# A nanobody against a bacterial DUF4160 domain-containing protein

Target, a bacterial DUF4160 domain-containing protein (possibly one domain of it): MPQVFKIGSYWVYFWANENEPLEPIHVHVAQGAPSANATKIWITRAGKCYLSNNNSQIPPRVLRNIMAIIEARSAEVVAKWTSFFGEAHYFC

Starting nanobody: EVQVVESGGGLVQPGGSLRLSCAASGFTFSDPYTAMAWYRQAPGNQHERVAIISWDGDILYPDSVKGRFTISRDNAKNTGYLQMNSLKSEDTAVYYCARNVWDLRTRTLYKYWGQGTQVTVSS

Here is the predicted structure of the unmutated complex.
Amino acid sequence: MPQVFKIGSYWVYFWANENEPLEPIHVHVAQGAPSANATKIWITRAGKCYLSNNNSQIPPRVLRNIMAIIEARSAEVVAKWTSFFGEAHYFC
Amino acid sequence: EVQVVESGGGLVQPGGSLRLSCAASGFTFSDPYTAMAWYRQAPGNQHERVAIISWDGDILYPDSVKGRFTISRDNAKNTGYLQMNSLKSEDTAVYYCARNVWDLRTRTLYKYWGQGTQVTVSS
């Protein structure tokens, strides 16, 4: 499970899918251990965050701050994703 | 000048082991945003990724090889490895080492493949 970076106690990471079509670039955000119900965020072509869901119920103020940091560091997300999977496409 | 060269393939009986090597030149496997992967291709099939390791040490295996294959690298020798244990006939394929790298300056993905090494598992 590739980890991109950490924001306080929250990890920003993505799952590696072995047998499914590669999804558009996204990250999960979780406090502590990775979870199947982690918050999911699409990374747009413009380097912005588009919230898919907040299933782990990160408080709204905290989520807003996390998304702003991810946007500022979206180049790191793109770099790790694309080098790892060998390709990339965007949700929007 | 960037190259990866595989070696270590051969004929082995079911249940046996092989260790594949991937010698790198023109780059290092610890370079930022570099990943080394092993793929295999049997006749009539598409390439299947069987292991990957990122520059910062993240590793993934598909279920078909998990617990039997181990990817590693030796940064001092600039060489990657695939240890293959408990080999089965369905592991018969040409195995390729690949390097994926994201160049931050040019914002370009570069992919480099070796020529492949044959692994045959036959009773």
């Amino acid at each position: 499970m590739p980890q991109v970076f950490k924001i306080g106690s929250y990890w920003v990471y993505f799952w590696a899918n072995e047998n499914e079509p590669l999804e558009p670039i996204h990250v999960h955000v979780a406090q502590g251990a990775p979870s199947a119900n982690a918050t999911k965020i699409w990374i747009t072509r413009a380097g912005k965050c588009y919230l898919s869901n907040n299933n782990s119920q990160i408080p709204p103020r905290v989520l807003r701050n996390i998304m702003a940091i991810i946007e500022a560091r979206s180049a790191e997300v793109v770099a790790k994703w694309t080098s790892f999977f060998g390709e990339a496409h965007y949700f929007c | 000048e960037v190259q990866v060269v595989e070696s270590g393939g051969g004929l082995v009986q079911p249940g046996g082991s092989l260790r594949l090597s991937c010698a790198a030149s023109g780059f290092t496997f610890s370079d930022p945003y570099t990943a080394m992967a092993w793929y295999r291709q049997a006749p009539g099939n598409q390439h299947e990724r069987v292991a990957i390791i990122s520059w910062d040490g993240d590793i993934l295996y598909p279920d078909s090889v998990k617990g039997r294959f181990t990817i590693s690298r030796d940064n001092a020798k600039n060489t990657g490895y695939l240890q293959m244990n408990s080999l089965k006939s369905e592991d018969t394929a040409v195995y390729y080492c690949a390097r994926n790298v994201w160049d931050l300056r040019t914002r370009t993905l570069y992919k480099y493949w070796g020529q492949g090494t044959q692994v045959t598992v036959s009773s």

The site combines a helical stretch of the target, from Ala75 to Phe85, with loops around Pro2, Ala16 and Gly86. The nanobody's CDR1 lays Tyr33 against target Ala79. In CDR2, Trp55, Asp56 and Asp58 surround target Lys80, while Ile52 and Leu60 meet target Phe84. CDR3 follows the target from Val78 to Gly86. Residues are numbered sequentially along each chain, not by an antibody scheme.

All structures here are predicted, and every effect on binding is computed from them rather than measured. Each variant is made from the baseline, the best design so far, and compared with it.

## 1. Positions 34, 52 and 58

With glutamine in place of Thr34, tyrosine in place of Ile52 and threonine in place of Asp58, computed binding goes down sharply. In the baseline, CDR1's Thr34 only grazes target Ser83, but Ile52 rests on target Phe84, and Asp58 pairs with target Lys80 and hydrogen-bonds to the backbone of target Gln3. The variant cannot be placed reliably. A lost charge or a crowding ring could be responsible, but the swaps cannot be separated.

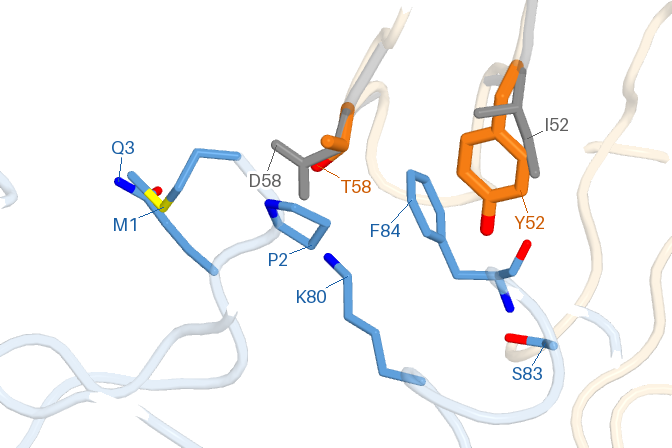
Threonine in place of Asp58 and tyrosine in place of Ile52, overlaid on the baseline pose near target Gln3, Lys80 and Phe84, with old side chains gray, new ones orange and target residues blue. Throughout, dashed lines are the polar contacts of just the one model drawn; the description keeps to bonds found in a majority of the models.

## 2. Positions 33, 58 and 109

Histidine in place of Tyr33, methionine in place of Asp58 and asparagine in place of Leu109 are together strongly disfavored by the calculation. No dependable pose emerges. Methionine cannot supply the salt bridge to target Lys80, and polar asparagine may be a poor substitute where CDR3's Leu109 covers target Thr82 and Gly86. The smaller ring at 33 may also contribute.

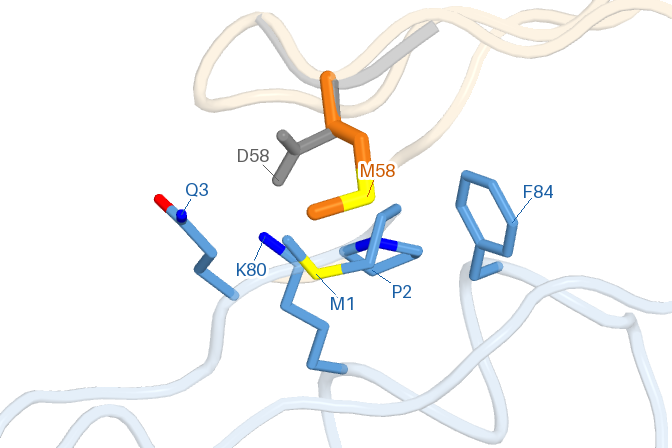
Methionine in place of Asp58, overlaid on the baseline pose near target Pro2, Gln3 and Lys80.

## 3. Position 60

Serine in place of Leu60 is predicted to boost binding. This CDR2 position keeps its contacts with target Ala16 and Phe84 and adds a hydrogen bond to the Ala16 backbone. The bond may help, and a smaller side chain probably fits more easily between the target's loop and helix. This variant becomes the baseline.

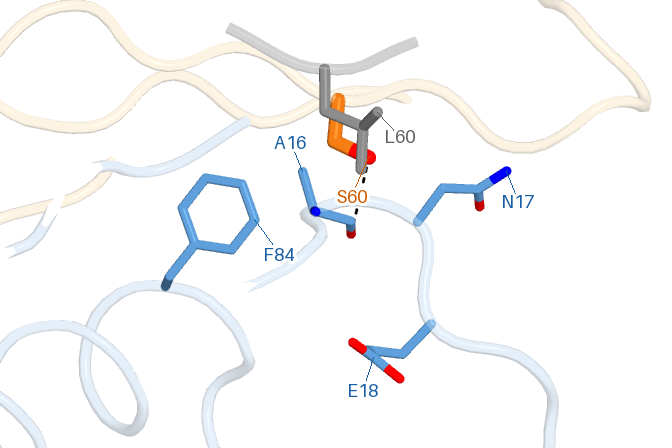
Serine in place of Leu60, with target Ala16, Asn17, Glu18 and Phe84.

## 4. Positions 33, 52 and 102

Predicted affinity is far lower with isoleucine in place of Tyr33, phenylalanine in place of Ile52 and leucine in place of Trp102. In the baseline, all three positions hold the target helix: Tyr33 at Ala79 and Lys80, Ile52 at Phe84, and Trp102 at Val78, Ala79 and Thr82. The variant docks differently, with Phe52 on target Leu22 and His89, Leu102 on target Trp42 and Phe91, and Ile33 without a stable partner. Reshaping all three CDRs at once apparently spoils the fit to the helix.

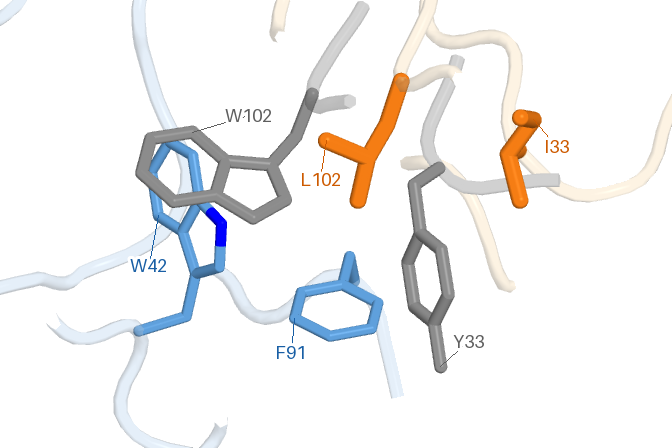
Leucine in place of Trp102 and isoleucine in place of Tyr33, with the baseline overlaid on the variant's pose near target Trp42 and Phe91.

## 5. Position 102

Tyrosine in place of Trp102 is favored by the calculation. The single ring covers target Val78, Ala79 and Thr82 as the indole does, and binder Leu104 now reaches target Ala75 and Ala79. A slimmer aromatic seems to let CDR3 settle more fully along the helix. The swap is carried forward.

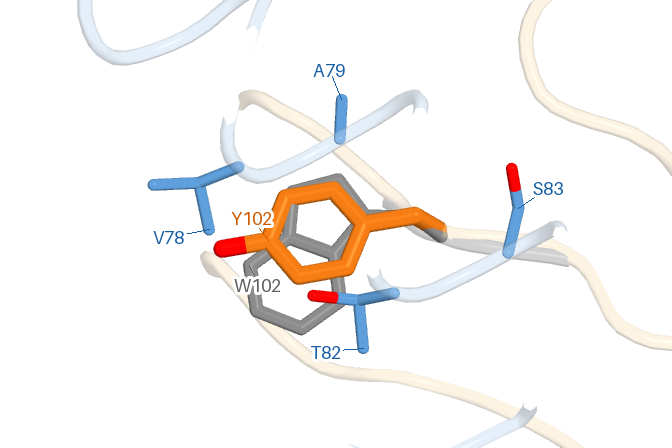
Tyrosine in place of Trp102, with target Val78, Ala79, Thr82 and Ser83.

## 6. Position 105

Glutamate in place of Arg105 leaves computed binding essentially unchanged. Neither side chain at this CDR3 position makes lasting contact with the target, which probably explains why even a charge reversal matters so little. The baseline keeps arginine.

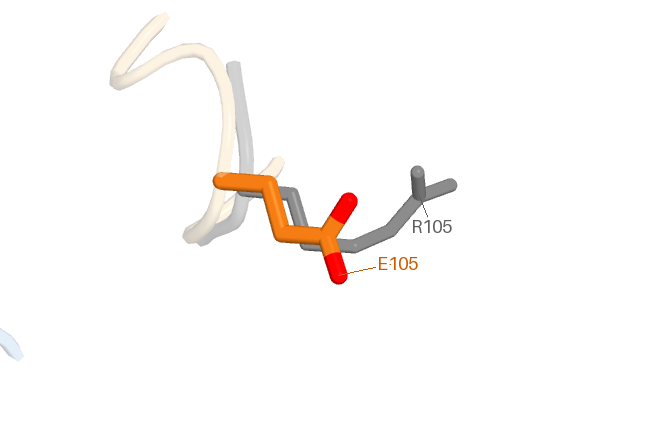
Glutamate in place of Arg105, with no target residue near enough to draw.

## 7. Positions 33, 52 and 56

Tryptophan in place of Tyr33, with tyrosine in place of both Ile52 and Asp56, is predicted to diminish binding greatly. The swaps remove the charge that pairs Asp56 with target Lys80 and add bulk opposite target Ala79 and Phe84. Crowding is plausible, though the variant's placement is too uncertain to show it.

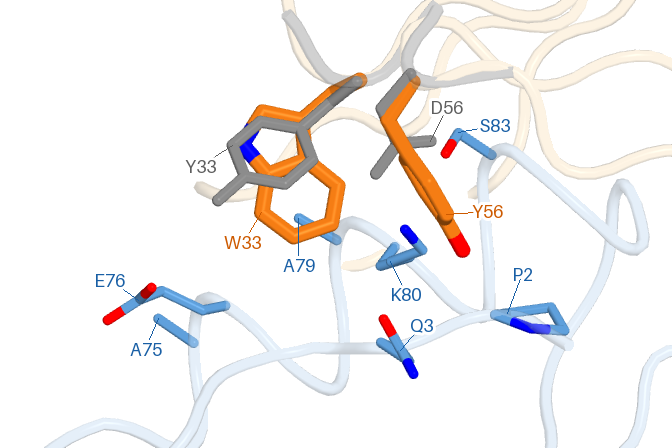
Tryptophan in place of Tyr33 and tyrosine in place of Asp56, overlaid on the baseline pose near target Gln3, Ala79 and Lys80.

## 8. Position 30

With threonine in place of Ser30, predicted affinity is about the same. The swap adds a methyl group at a CDR1 position that has no consistent target partner in either form, and it is not kept.

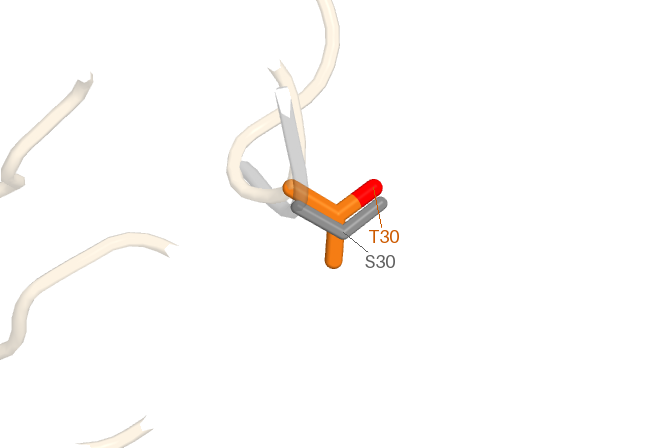
Threonine in place of Ser30, with no target residue close enough to show.

## 9. Position 33

Computed binding goes down steeply with methionine in place of Tyr33. Tyrosine spans target Ala79 and Lys80, whereas methionine reaches only Ala79, and binder Leu104 loses its own contact with that alanine. This single swap shows that position 33 matters in its own right. A flat, rigid ring probably covers the helix and supports neighboring CDR3 better than a flexible chain does.

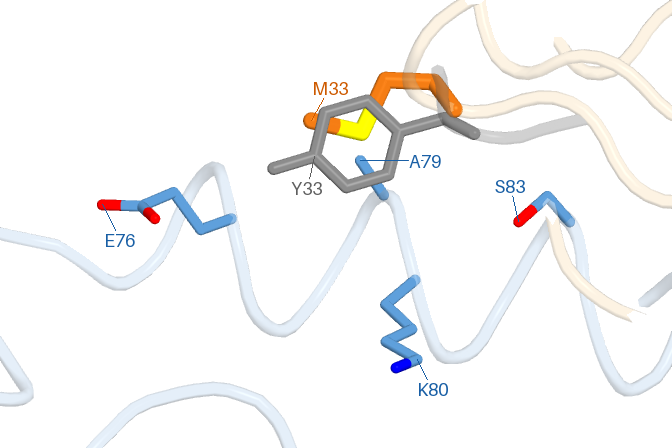
Methionine in place of Tyr33, with target Glu76, Ala79, Lys80 and Ser83.

## 10. Positions 33, 60 and 104

The calculation heavily disfavors phenylalanine in place of Tyr33, tyrosine in place of Ser60 and phenylalanine in place of Leu104, taken together. Position 33 loses its hydroxyl, and large rings go where Ser60 fits against target Ala16 and Phe84 and where Leu104 meets target Ala75 and Ala79. Excess bulk is a reasonable suspect, but there is no trustworthy pose and no swap is isolated.

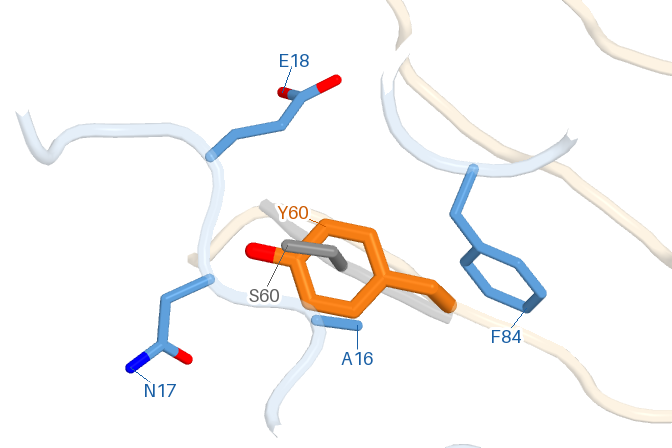
Tyrosine in place of Ser60, with target Ala16, Asn17, Glu18 and Phe84.

## 11. Position 60

With valine in place of Ser60, predicted affinity is much lower. Valine still touches target Ala16 and Phe84, but its side chain cannot hydrogen-bond. Elsewhere, binder Tyr33 loses target Lys80, and binder Ser54 loses target Phe84. Leucine also ranks below serine here, which suggests that a branched hydrocarbon holds the two surfaces apart.

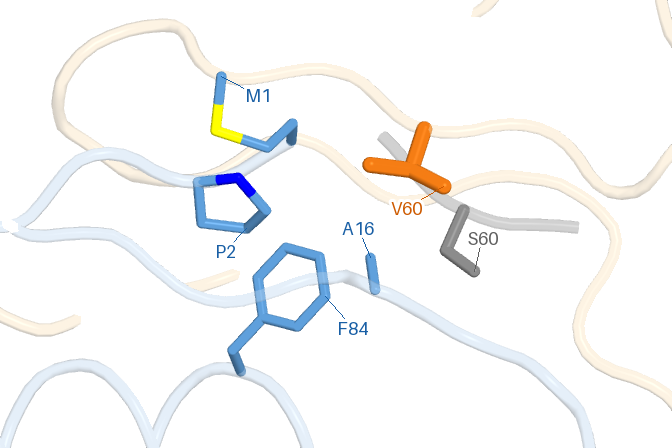
Valine in place of Ser60, with target Met1, Pro2, Ala16 and Phe84.

## 12. Positions 29, 60 and 101

With leucine in place of Phe29, glycine in place of Ser60 and tyrosine in place of Val101, computed binding goes up. Positions 29 in CDR1 and 101 in CDR3 have no persistent target contact before or after. Gly60 gives up serine's hydrogen bond and only brushes target Ala16, Asn17 and Phe84.

The new contacts lie elsewhere. Framework Arg49 hydrogen-bonds to the backbone of target Glu18 and forms a salt bridge with target Glu20, while binder Ile52 reaches target Phe85. Removing the side chain at 60 may allow a closer approach, implying that small size matters more there than the hydrogen bond, although the other swaps could act indirectly. All three enter the baseline.

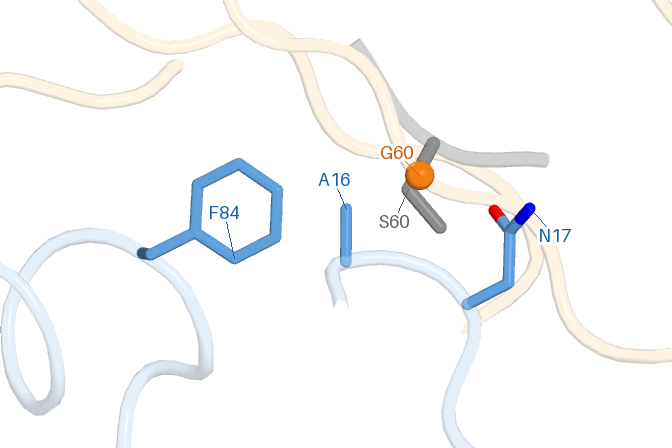
Glycine in place of Ser60, with target Ala16, Asn17 and Phe84.

## 13. Position 59

Valine in place of Ile59 makes little difference to predicted affinity. This CDR2 isoleucine skims target Ala16, Asn17 and Phe84, and valine skims Ala16 and Phe84. Such faint contacts probably contribute little either way. Isoleucine stays.

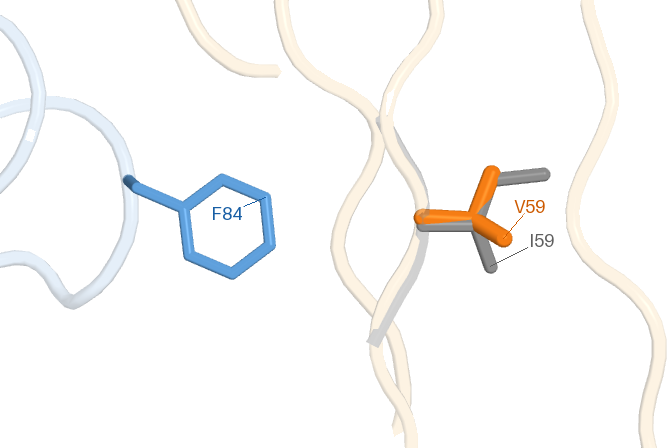
Valine in place of Ile59, with target Phe84.

## 14. Position 33

Glutamate in place of Tyr33 is predicted to diminish binding severely. The pose shifts, and instead of covering target Ala79 and Lys80, Glu33 lies against target Arg61 and forms a salt bridge with target Arg64. Binder Arg49 loses target Glu18 and Glu20, and binder Ile52 loses target Phe85. The new ion pair apparently cannot repay the loss of the ring and these other contacts.

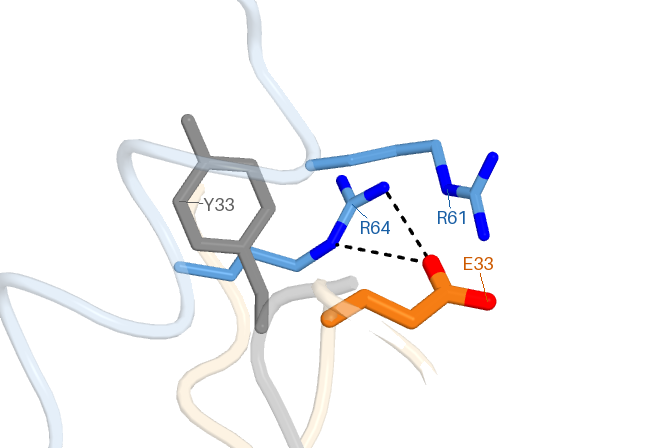
Glutamate in place of Tyr33, with the baseline overlaid on the variant's pose near target Arg61 and Arg64.

## 15. Positions 33, 60 and 109

Glutamine in place of Tyr33, glutamate in place of Gly60 and tyrosine in place of Leu109 send computed binding far down. Gln33 keeps target Ala79 but not Lys80, while Tyr109 retains leucine's partners. Glu60 hydrogen-bonds to the backbone of target Met1 and also touches target Pro2, Ala16 and Phe84.

The pose shifts, bringing binder Ala35 onto target Ser83 and bonding binder Asp58 to the backbone of target Gln3. Binder Arg49 trades target Glu18 and Glu20 for the Phe84 backbone, and binder Ile52 leaves target Phe85. Fresh contacts seem to be poor compensation when established ones are displaced.

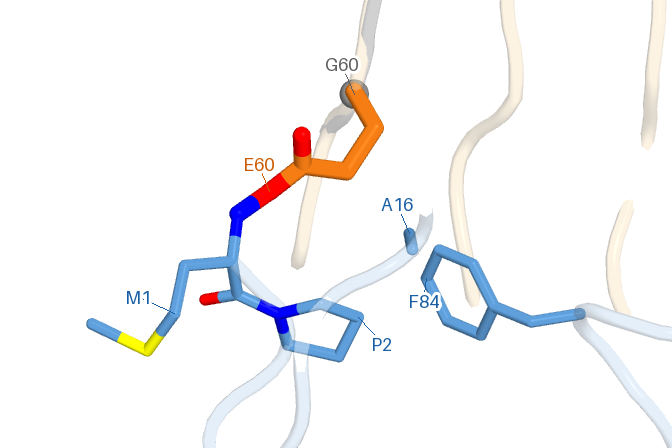
Glutamate in place of Gly60, with the baseline overlaid on the variant's pose near target Met1, Pro2, Ala16 and Phe84.

## 16. Position 61

The calculation is roughly indifferent to arginine in place of Tyr61. The backbone of this CDR2 tyrosine hydrogen-bonds to target Asn17, whereas arginine has no regular partner. The contacts do not explain why that loss is tolerated. The baseline retains tyrosine.

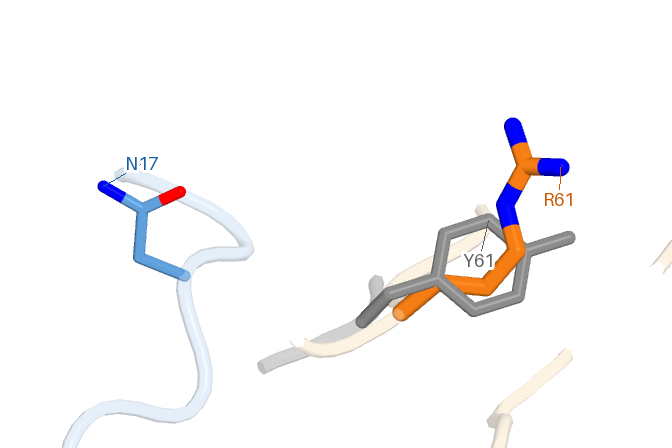
Arginine in place of Tyr61, with target Asn17.

## 17. Positions 33, 55 and 61

Predicted affinity is far lower with lysine in place of Tyr33, tyrosine in place of Trp55 and histidine in place of Tyr61. His61 preserves the backbone bond to target Asn17, but Lys33 merely grazes target Ser83, and Tyr55 makes no sustained contact. Binder Asn100 also loses its bond to the backbone of target Ser83, and binder Tyr102 loses target Val78. Stripping both aromatic partners from target Lys80 is a likely cause, though each swap's share is unknown.

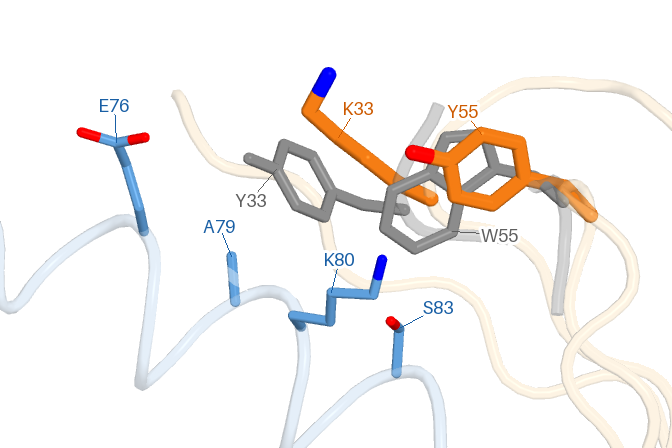
Lysine in place of Tyr33 and tyrosine in place of Trp55, with target Glu76, Ala79, Lys80 and Ser83.

## The resulting design and what the site favors

The best design overall is variant 12: EVQVVESGGGLVQPGGSLRLSCAASGFTLSDPYTAMAWYRQAPGNQHERVAIISWDGDIGYPDSVKGRFTISRDNAKNTGYLQMNSLKSEDTAVYYCARNYYDLRTRTLYKYWGQGTQVTVSS

It differs from the start by leucine in place of Phe29, glycine in place of Leu60, tyrosine in place of Val101 and tyrosine in place of Trp102. Its predicted affinity is far higher, and its interface is modelled with confidence.

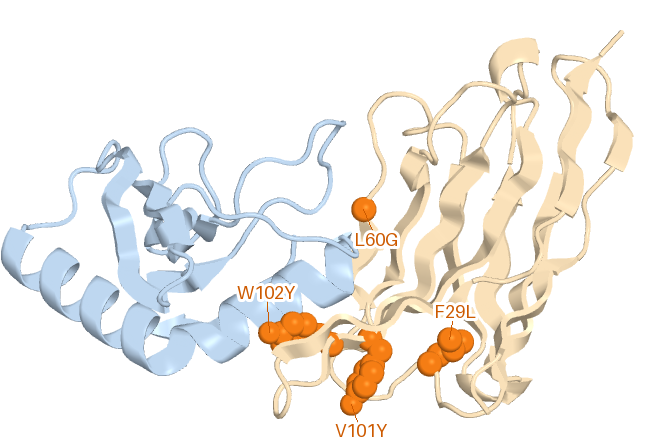
The whole final complex, with the target pale blue, the binder pale orange and side chains that differ from the start as orange spheres.

Along the target helix, the predictions favor closely fitted aromatic and aliphatic side chains. Binder Tyr33 covers target Ala79 and Lys80, and every variant that replaces it fares much worse, although only methionine and glutamate are tested alone. Tyrosine is preferred to tryptophan at 102, with the binder's Leu104 and Leu109 extending the packing and its Asn100 and Lys111 bonding to the target backbone at Ser83 and Gly86.

The favored designs also keep Trp55, Asp56 and Asp58 around target Lys80, supplying an aromatic surface and negative charge, and keep Ile52 against target Phe84. The evidence for these comes from contacts and combined swaps only. Position 60 does best when small, as serine or glycine, and in the best design positively charged Arg49 and polar Asp63 of the framework engage the target loop from Glu18 to Glu20.

The predictions argue against replacing the ring at 33 with a flexible or charged chain, putting branched or bulky residues at 60, and, less certainly, enlarging 52 or removing the acids beside target Lys80. They offer little reward for the peripheral swaps tried at binder positions 30, 59, 61 and 105.